# Reading a nanobody interface on a WYL domain-containing protein

The surface this nanobody covers is a patch of strands, with neighbouring loops and helices, on a WYL domain-containing protein from Brevibacillus laterosporus. It mixes charged side chains with hydrophobic ones, and all three of the binder's CDR loops reach it. The structures and outcomes here are all model-based predictions, untested at the bench.

Target sequence: MDWLINSEQNGKNLVPFVVELTRDGTRQAKSILDLVRVVEERCDGTGWIDTRIPRTEIPFYAELVWNLGMEAMAKEPQELISYVREKIKKMAEHYQ

Starting nanobody: QVQLVESGGGLVRTGGSLRLSCAASGSTSGIVNMKWYRQAPGLQREWIATIRYSRRVSYASSVEGRFTGSRENEETVYLYLNNLEPEDTAVYYCEVYDIVERVDYWGQGTQVTVSS

Co-folded model of the target and the binder:
């Protein structure tokens, strides 16, 4: 799609932000100011996020995903997933 | 600042069809997903559809199968209203949540009236 390429050059370097949420994750995400406006809910109470965010805000959104723990699974962007994986590694080292 | 303008509303008979449009203008770099809502007299505003940046569309159960959303580009979406019923009579609104400014923008709405 041609506009997806052009808008990346015109925007503030927005990147995809895609997350799958359990029922509990959806409820929790809806109580978070910076996520509530981007959470979608399914009939069964599970949910998802399918939006875009500024690249410069990836650490901020990564921390929000981290706080949801196992109730959230980030699918994009890879830089956010890497942030979460590195935090897991550091926590594992802390408790070894 | 974002301005949203809806158009395409009108008077149609039961079973009729309309195409609504929403065009965004101004500082549109923070627009990602665009949504359609409607509000019938005396009722609360009802979410109808979310048309994503990826062009994937989600629908409220009340309109799924009858309404179709589509996206022309970053700033323009359509809502095709088919097999209209009197209960679909409402003002239809376009809404965006700007992910950069973290504010909502609403259009002024377009009236759809479905007669028996």
């Amino acid at each position: 799609m041609d506009w997806l390429i052009n808008s990346e050059q015109n925007g503030k370097n927005l990147v995809p932000f895609v997350v799958e949420l359990t029922r509990d994750g959806t409820r929790q995400a809806k109580s978070i100011l910076d996520l509530v406006r981007v959470v979608e809910e399914r009939c069964d109470g599970t949910g998802w996020i399918d939006t875009r965010i500024p690249r410069t805000e990836i650490p901020f959104y990564a921390e929000l995903v981290w706080n949801l723990g196992m109730e959230a699974m980030a699918k994009e962007p890879q830089e956010l997933i890497s942030y979460v994986r590195e935090k897991i590694k550091k926590m594992a080292e802390h408790y070894q | 600042q974002v301005q949203l303008v809806e158009s395409g509303g009108g008077l149609v008979r039961t079973g009729g069809s309309l195409r609504l449009s929403c065009a965004a203008s101004g500082s549109t770099s923070g627009i990602v997903n665009m949504k359609w809502y409607r509000q019938a007299p005396g009722l609360q505003r009802e979410w109808i559809a979310t048309i994503r940046y990826s062009r994937r569309v989600s629908y409220a159960s009340s309109v799924e199968g009858r309404f179709t959303g589509s996206r022309e580009n970053e700033e323009t979406v359509y809502l095709y209203l088919n097999n209209l019923e009197p209960e679909d009579t409402a003002v239809y609104y376009c809404e965006v949540y700007d992910i950069v400014e973290r504010v909502d923008y609403w259009g002024q709405g377009t009236q759809v009236t479905v007669s028996s």

Numbering runs sequentially along each chain and follows no antibody scheme. Each round makes substitutions in the binder and is compared with the parent sequence, meaning the best design so far.

## 1. p.Val32Asp

So here's the deal with p.Val32Asp: it is predicted to bind worse. Val32, in CDR1, packs against target Thr51 and Arg52. Aspartate keeps that packing, hydrogen-bonds to Thr51 and the Arg52 backbone, and forms a salt bridge with that arginine. Meanwhile, binder Val100 gains target Pro54, but binder Ile99 loses target Leu14. The new polar bonds may not repay the cost of stripping water from a carboxylate.

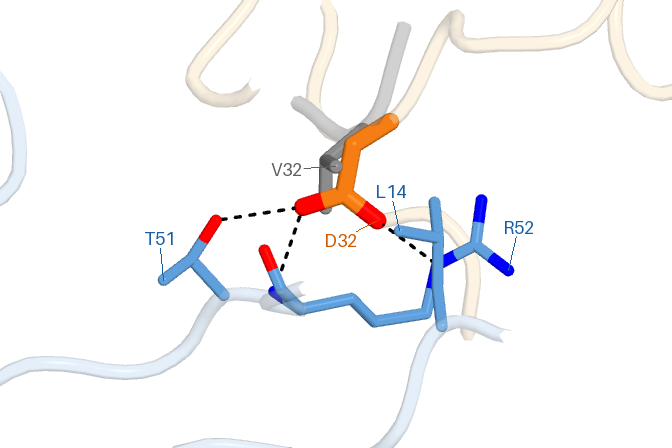
Position 32 in p.Val32Asp, with the old side chain gray, the new one orange, and target Leu14, Thr51 and Arg52 blue. Dashes in these pictures mark polar contacts in a single prediction; some don't hold up in repeat predictions, and the text doesn't count them.

## 2. p.Ser58Gly

Swapped into the parent sequence, p.Ser58Gly leaves predicted binding about the same. Ser58, in CDR2, only grazes target Trp48, and glycine makes no lasting contact, so there is probably little to lose. The parent keeps its serine.

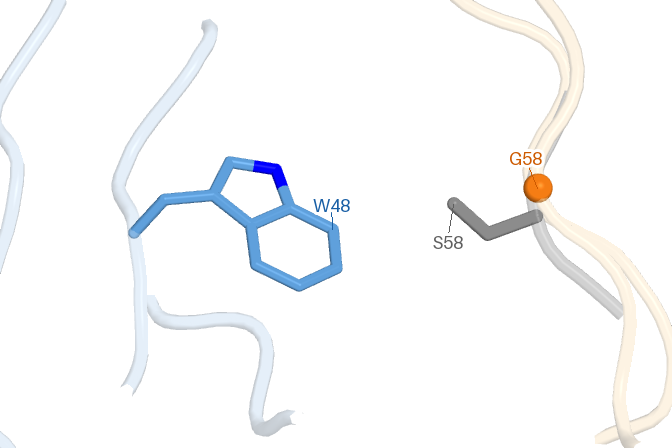
The p.Ser58Gly substitution beside target Trp48.

## 3. p.Arg55Glu and p.Tyr97Ile

Next come p.Arg55Glu and p.Tyr97Ile together, and predicted binding worsens. In CDR2, Arg55 rests on target Met1 and Trp3, while glutamate finds no steady partner. In CDR3, Tyr97 covers target Arg37 and Val38, but the smaller isoleucine reaches only Arg37. Binder Val32 also loses target Thr51, and binder Arg102 loses its hydrogen bond to target Tyr61. Either substitution could be responsible.

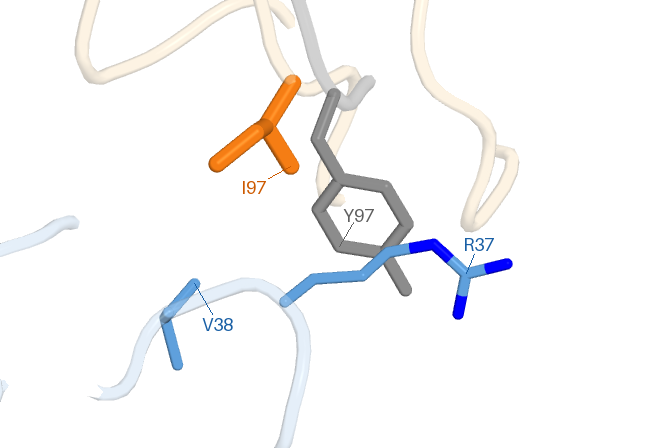
The p.Tyr97Ile substitution with target Arg37 and Val38.

## 4. p.Asn33Arg

Carrying p.Asn33Arg, the modelled complex appears less stable than the parent's. Asn33, in CDR1, hydrogen-bonds to the backbone of target Asp50. Arginine bonds to the backbone of target Arg37 instead, and the pose shifts. Binder Ser54 gains a hydrogen bond to Asp50 and binder Asp104 packs against Arg37, but the Val32 contact with target Thr51 and the Arg102 bond to target Tyr61 disappear. A short side chain seems better at holding this alignment.

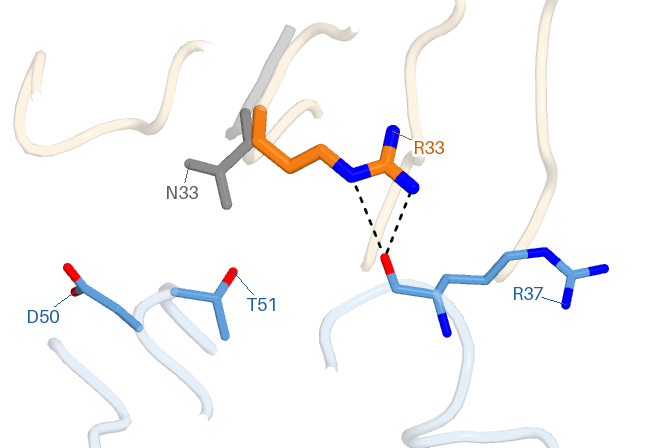
The p.Asn33Arg substitution with target Arg37, Asp50 and Thr51.

## 5. p.Ile99Arg

In the prediction, p.Ile99Arg appears severely detrimental to binding. Ile99, in CDR3, nestles against target Leu14 and Ile53. With arginine, no reliable binding arrangement emerges, so there are no new contacts to read. A long, charged side chain is plausibly a poor match for this hydrophobic spot.

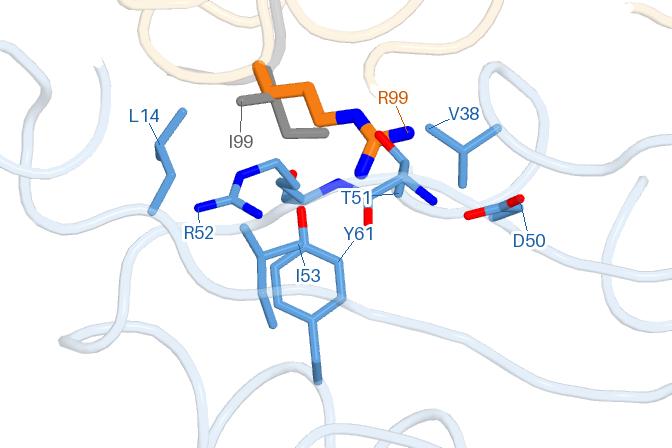
The p.Ile99Arg variant laid onto the parent's pose, with target residues including Leu14, Val38 and Ile53.

## 6. p.Ile99Leu

What is modelled here is p.Ile99Leu, and it appears to impair binding greatly. Leucine has the same size and greasy character as the isoleucine that meets target Leu14 and Ile53, yet the variant cannot be placed with confidence. Hydrophobicity alone is apparently not enough. Isoleucine branches closer to the backbone, which may matter for the fit or the loop's shape.

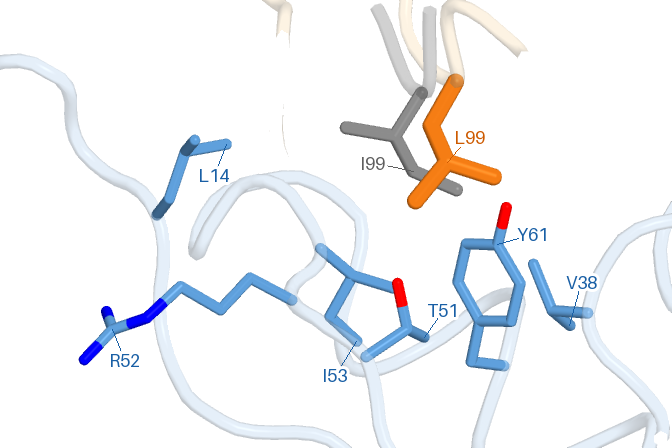
The p.Ile99Leu substitution among target residues including Leu14, Val38 and Ile53.

## 7. p.Ile99Gln and p.Asp104Ser

Here's the deal with p.Ile99Gln plus p.Asp104Ser: the variant is expected to bind worse. Gln99 still packs against target Ile53 and hydrogen-bonds to target Thr51 and Tyr61, but gives up Leu14. Further along CDR3, Ser104 replaces aspartate's salt bridge to target Arg37 with a hydrogen bond. Binder Thr50 also gains a hydrogen bond to target Glu40. Polar bonds may be poor compensation for the lost packing, though the two substitutions cannot be separated.

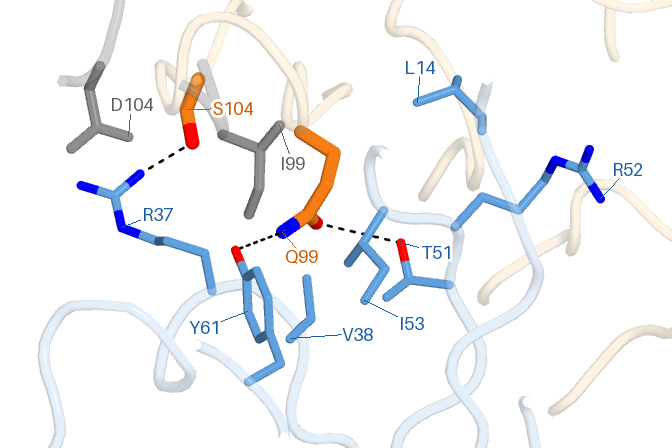
The p.Ile99Gln and p.Asp104Ser substitutions, with target residues including Leu14, Arg37, Thr51, Ile53 and Tyr61.

## 8. p.Val32Gly

Introduced into the parent sequence, p.Val32Gly impairs predicted binding. Without a side chain, position 32 loses its hold on target Thr51 and Arg52. Binder Ile99 also loses target Leu14, just as it does with aspartate at 32. This suggests that valine both packs against the target and helps position CDR3.

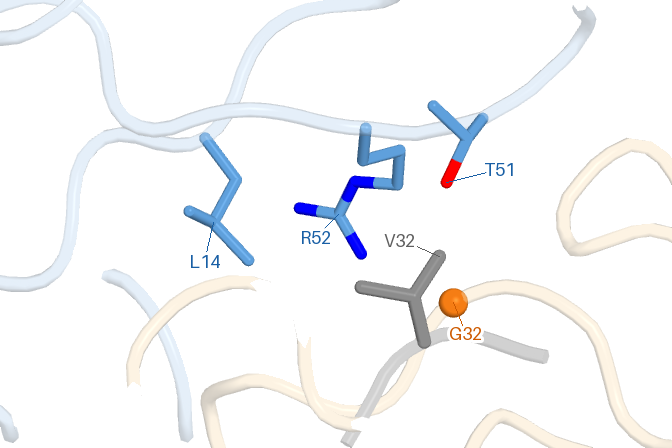
The p.Val32Gly substitution with target Leu14, Thr51 and Arg52.

## 9. p.Arg102Leu

For p.Arg102Leu, predicted binding worsens sharply. Arg102, in CDR3, forms salt bridges with target Asp34 and Glu57 and a hydrogen bond to target Tyr61. Leucine can do neither, and the variant has no convincing docked position. The likely problem is that these acidic residues lose their positive partner.

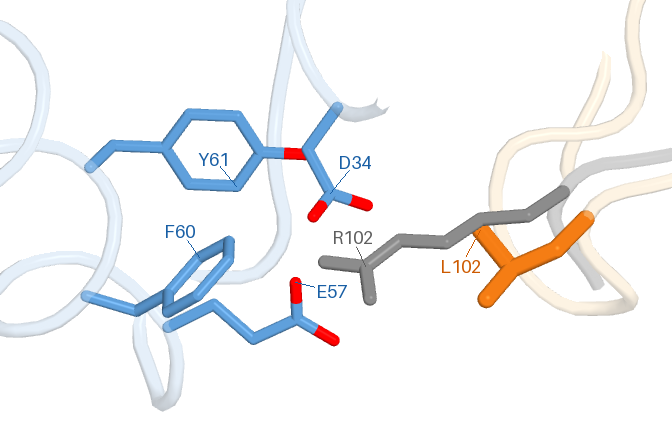
The p.Arg102Leu variant laid onto the parent's pose, with target Asp34, Glu57, Phe60 and Tyr61.

## 10. p.Ser29Thr and p.Arg55Trp

With p.Ser29Thr and p.Arg55Trp, the predicted complex appears less stable than the parent's. In CDR1, Ser29 brushes target Asn10 and Leu14, and threonine brushes Lys12 and Leu14. Trp55 keeps none of arginine's packing on target Met1 and Trp3. Elsewhere, binder Thr50, Ile99 and Asp104 gain contacts with target Glu40, Pro54 and Arg37 respectively, while binder Val32 loses target Thr51. Position 55 is a reasonable suspect, but it is never changed alone.

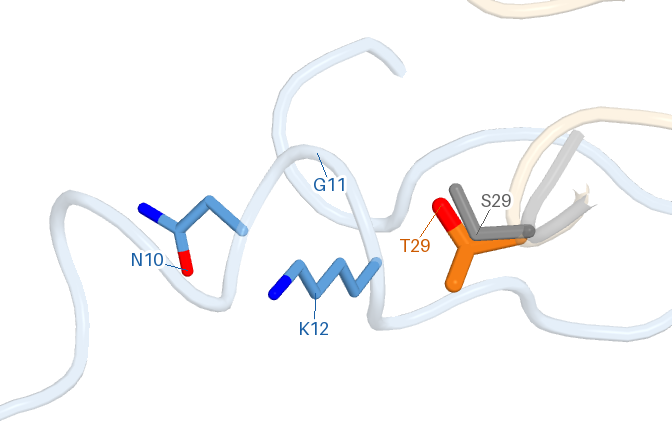
The p.Ser29Thr substitution with target Asn10, Gly11 and Lys12.

## 11. p.Asp104Trp

In the model, p.Asp104Trp appears detrimental to binding. Tryptophan trades the salt bridge with target Arg37 for packing against it, and binder Arg102 loses its hydrogen bond to target Tyr61. Aromatic rings often pair well with arginine, but this one may be too bulky for the site.

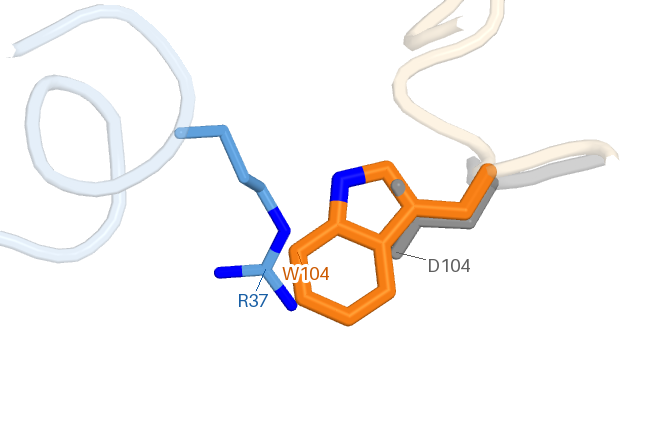
The p.Asp104Trp substitution beside target Arg37.

## 12. p.Asp104Gln

This round models p.Asp104Gln, and it appears to enhance binding. Glutamine also trades the salt bridge for packing on target Arg37, and binder Arg102 again loses its bond to target Tyr61. Binder Thr50 gains a hydrogen bond to target Glu40, but that also happens in rounds 7 and 10, so the contacts do not fully explain the gain. A flexible, neutral side chain may simply fit better than aspartate or tryptophan. This variant becomes the parent sequence.

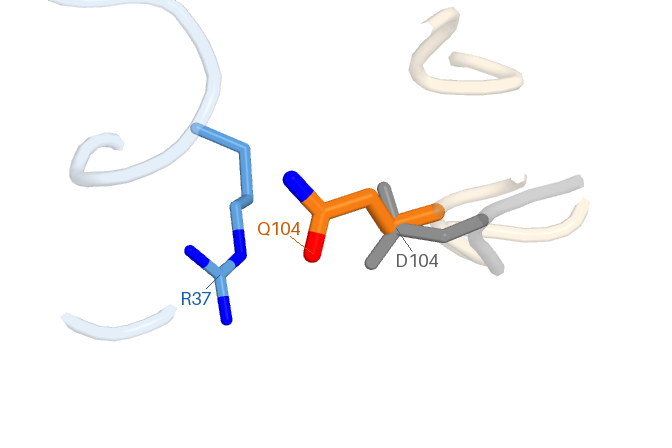
The p.Asp104Gln substitution beside target Arg37.

## 13. p.Val32Ile and p.Thr50Val

So here's the deal with p.Val32Ile plus p.Thr50Val: predicted binding is far worse, and no trustworthy complex emerges. Isoleucine adds bulk where Val32 meets target Thr51 and Arg52. In CDR2, valine keeps the shape of Thr50, which packs against target Glu40, but lacks the hydroxyl that hydrogen-bonds to it. Crowding, the missing hydroxyl, or both could be to blame.

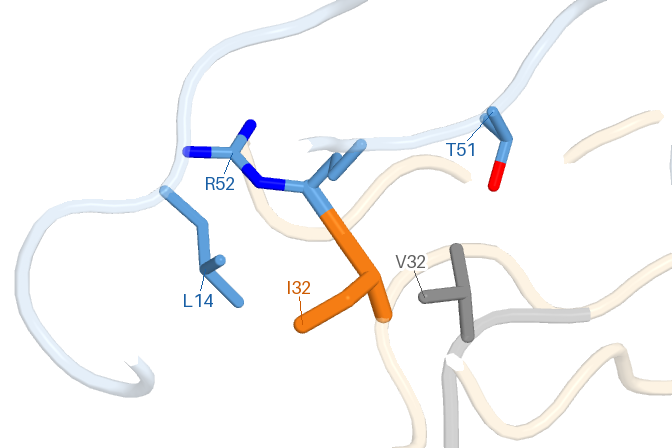
The p.Val32Ile substitution with target Leu14, Thr51 and Arg52.

## 14. p.Ser29Glu and p.Arg102Lys

Swapped into the parent sequence together, p.Ser29Glu and p.Arg102Lys boost predicted binding. Glu29, like the serine it replaces, only skims target Lys12 and Leu14. Lys102 keeps the salt bridges with target Asp34 and Glu57 and restores the hydrogen bond to target Tyr61. That makes lysine the more visible explanation, although glutamate could contribute through attraction to Lys12. Neither is tested alone, and both carry forward into the new parent.

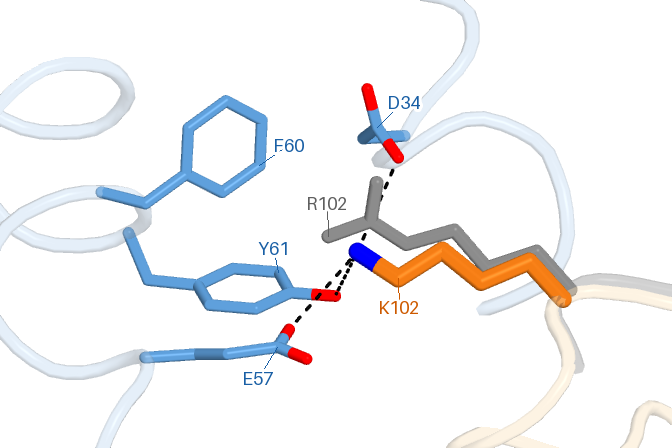
The p.Arg102Lys substitution with target Asp34, Glu57, Phe60 and Tyr61.

## 15. p.Tyr53Arg

With p.Tyr53Arg, predicted binding falls steeply. In the current parent, Tyr53 in CDR2 packs against target Arg52. The variant settles into no dependable pose, perhaps because it replaces an aromatic partner for that arginine with a repelling positive charge.

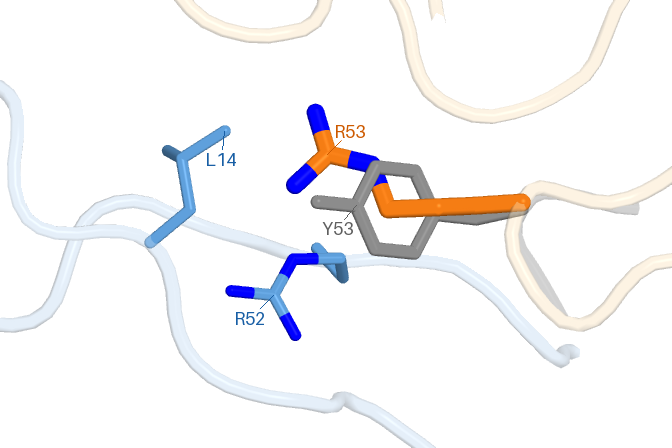
The p.Tyr53Arg variant laid onto the parent's pose, with target Leu14 and Arg52.

## 16. p.Arg52Trp and p.Tyr97Asn

Carrying p.Arg52Trp and p.Tyr97Asn, the modelled complex appears far less stable than the parent's, and its arrangement is uncertain. The binder's own Arg52, in CDR2, packs against target Trp48 and Asp50 and forms a salt bridge with the latter, which tryptophan cannot do. Asparagine removes the ring that Tyr97 lays over target Arg37 and Val38. Either loss could account for the result.

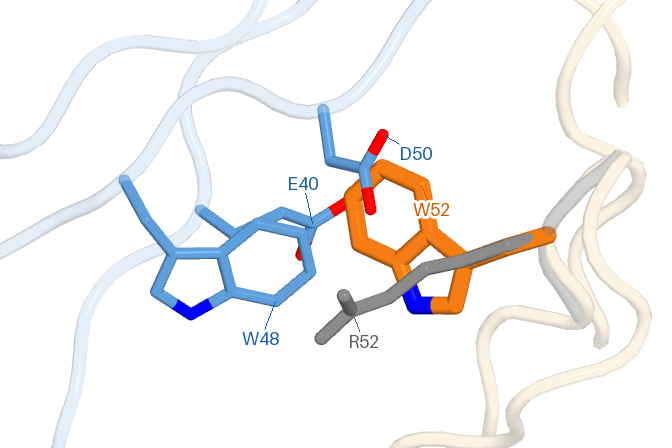
The p.Arg52Trp variant laid onto the parent's pose, with target Glu40, Trp48 and Asp50.

## What this target wants from a binder

The best design overall comes from round 14 and carries p.Ser29Glu, p.Arg102Lys and p.Asp104Gln. It is predicted to bind better than the starting nanobody, with a confidently modelled interface.

Final sequence: QVQLVESGGGLVRTGGSLRLSCAASGSTEGIVNMKWYRQAPGLQREWIATIRYSRRVSYASSVEGRFTGSRENEETVYLYLNNLEPEDTAVYYCEVYDIVEKVQYWGQGTQVTVSS

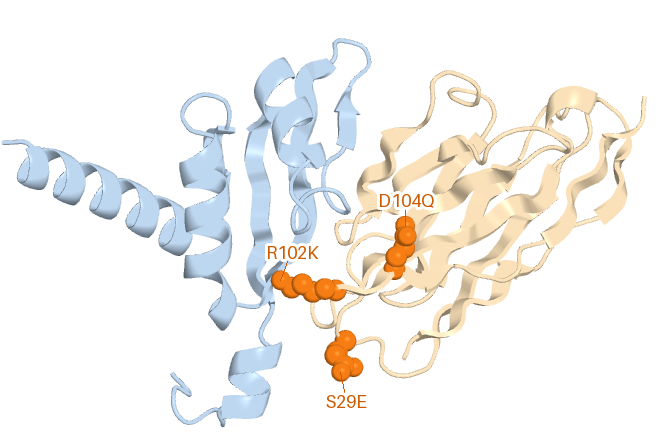
The whole final complex, with the target pale blue, the binder pale orange, and side chains that differ from the start as orange spheres.

In CDR3, the predictions favor isoleucine at 99 against target Leu14, Arg52 and Ile53, and a positive charge at 102 for target Asp34 and Glu57, with lysine also reaching Tyr61. Beside target Arg37, they prefer neutral glutamine at 104. In CDR1 and CDR2, they favor compact Val32 on target Thr51 and Arg52, short Asn33 bonding to the target Asp50 backbone, and aromatic Tyr53 against target Arg52.

Binder Thr50, Arg52 and Tyr97 also look worth keeping, though they are only changed in pairs. Binder Lys35 forms a salt bridge with target Glu40 in the final model but is never varied. Position 58 tolerates glycine.

The predictions argue against arginine at binder positions 33, 53 or 99, leucine at 99 or 102, tryptophan at 104, and glycine or aspartate at 32. Above all, they favor preserving the close hydrophobic fit and the charge pairing at 102 over simply adding polar bonds.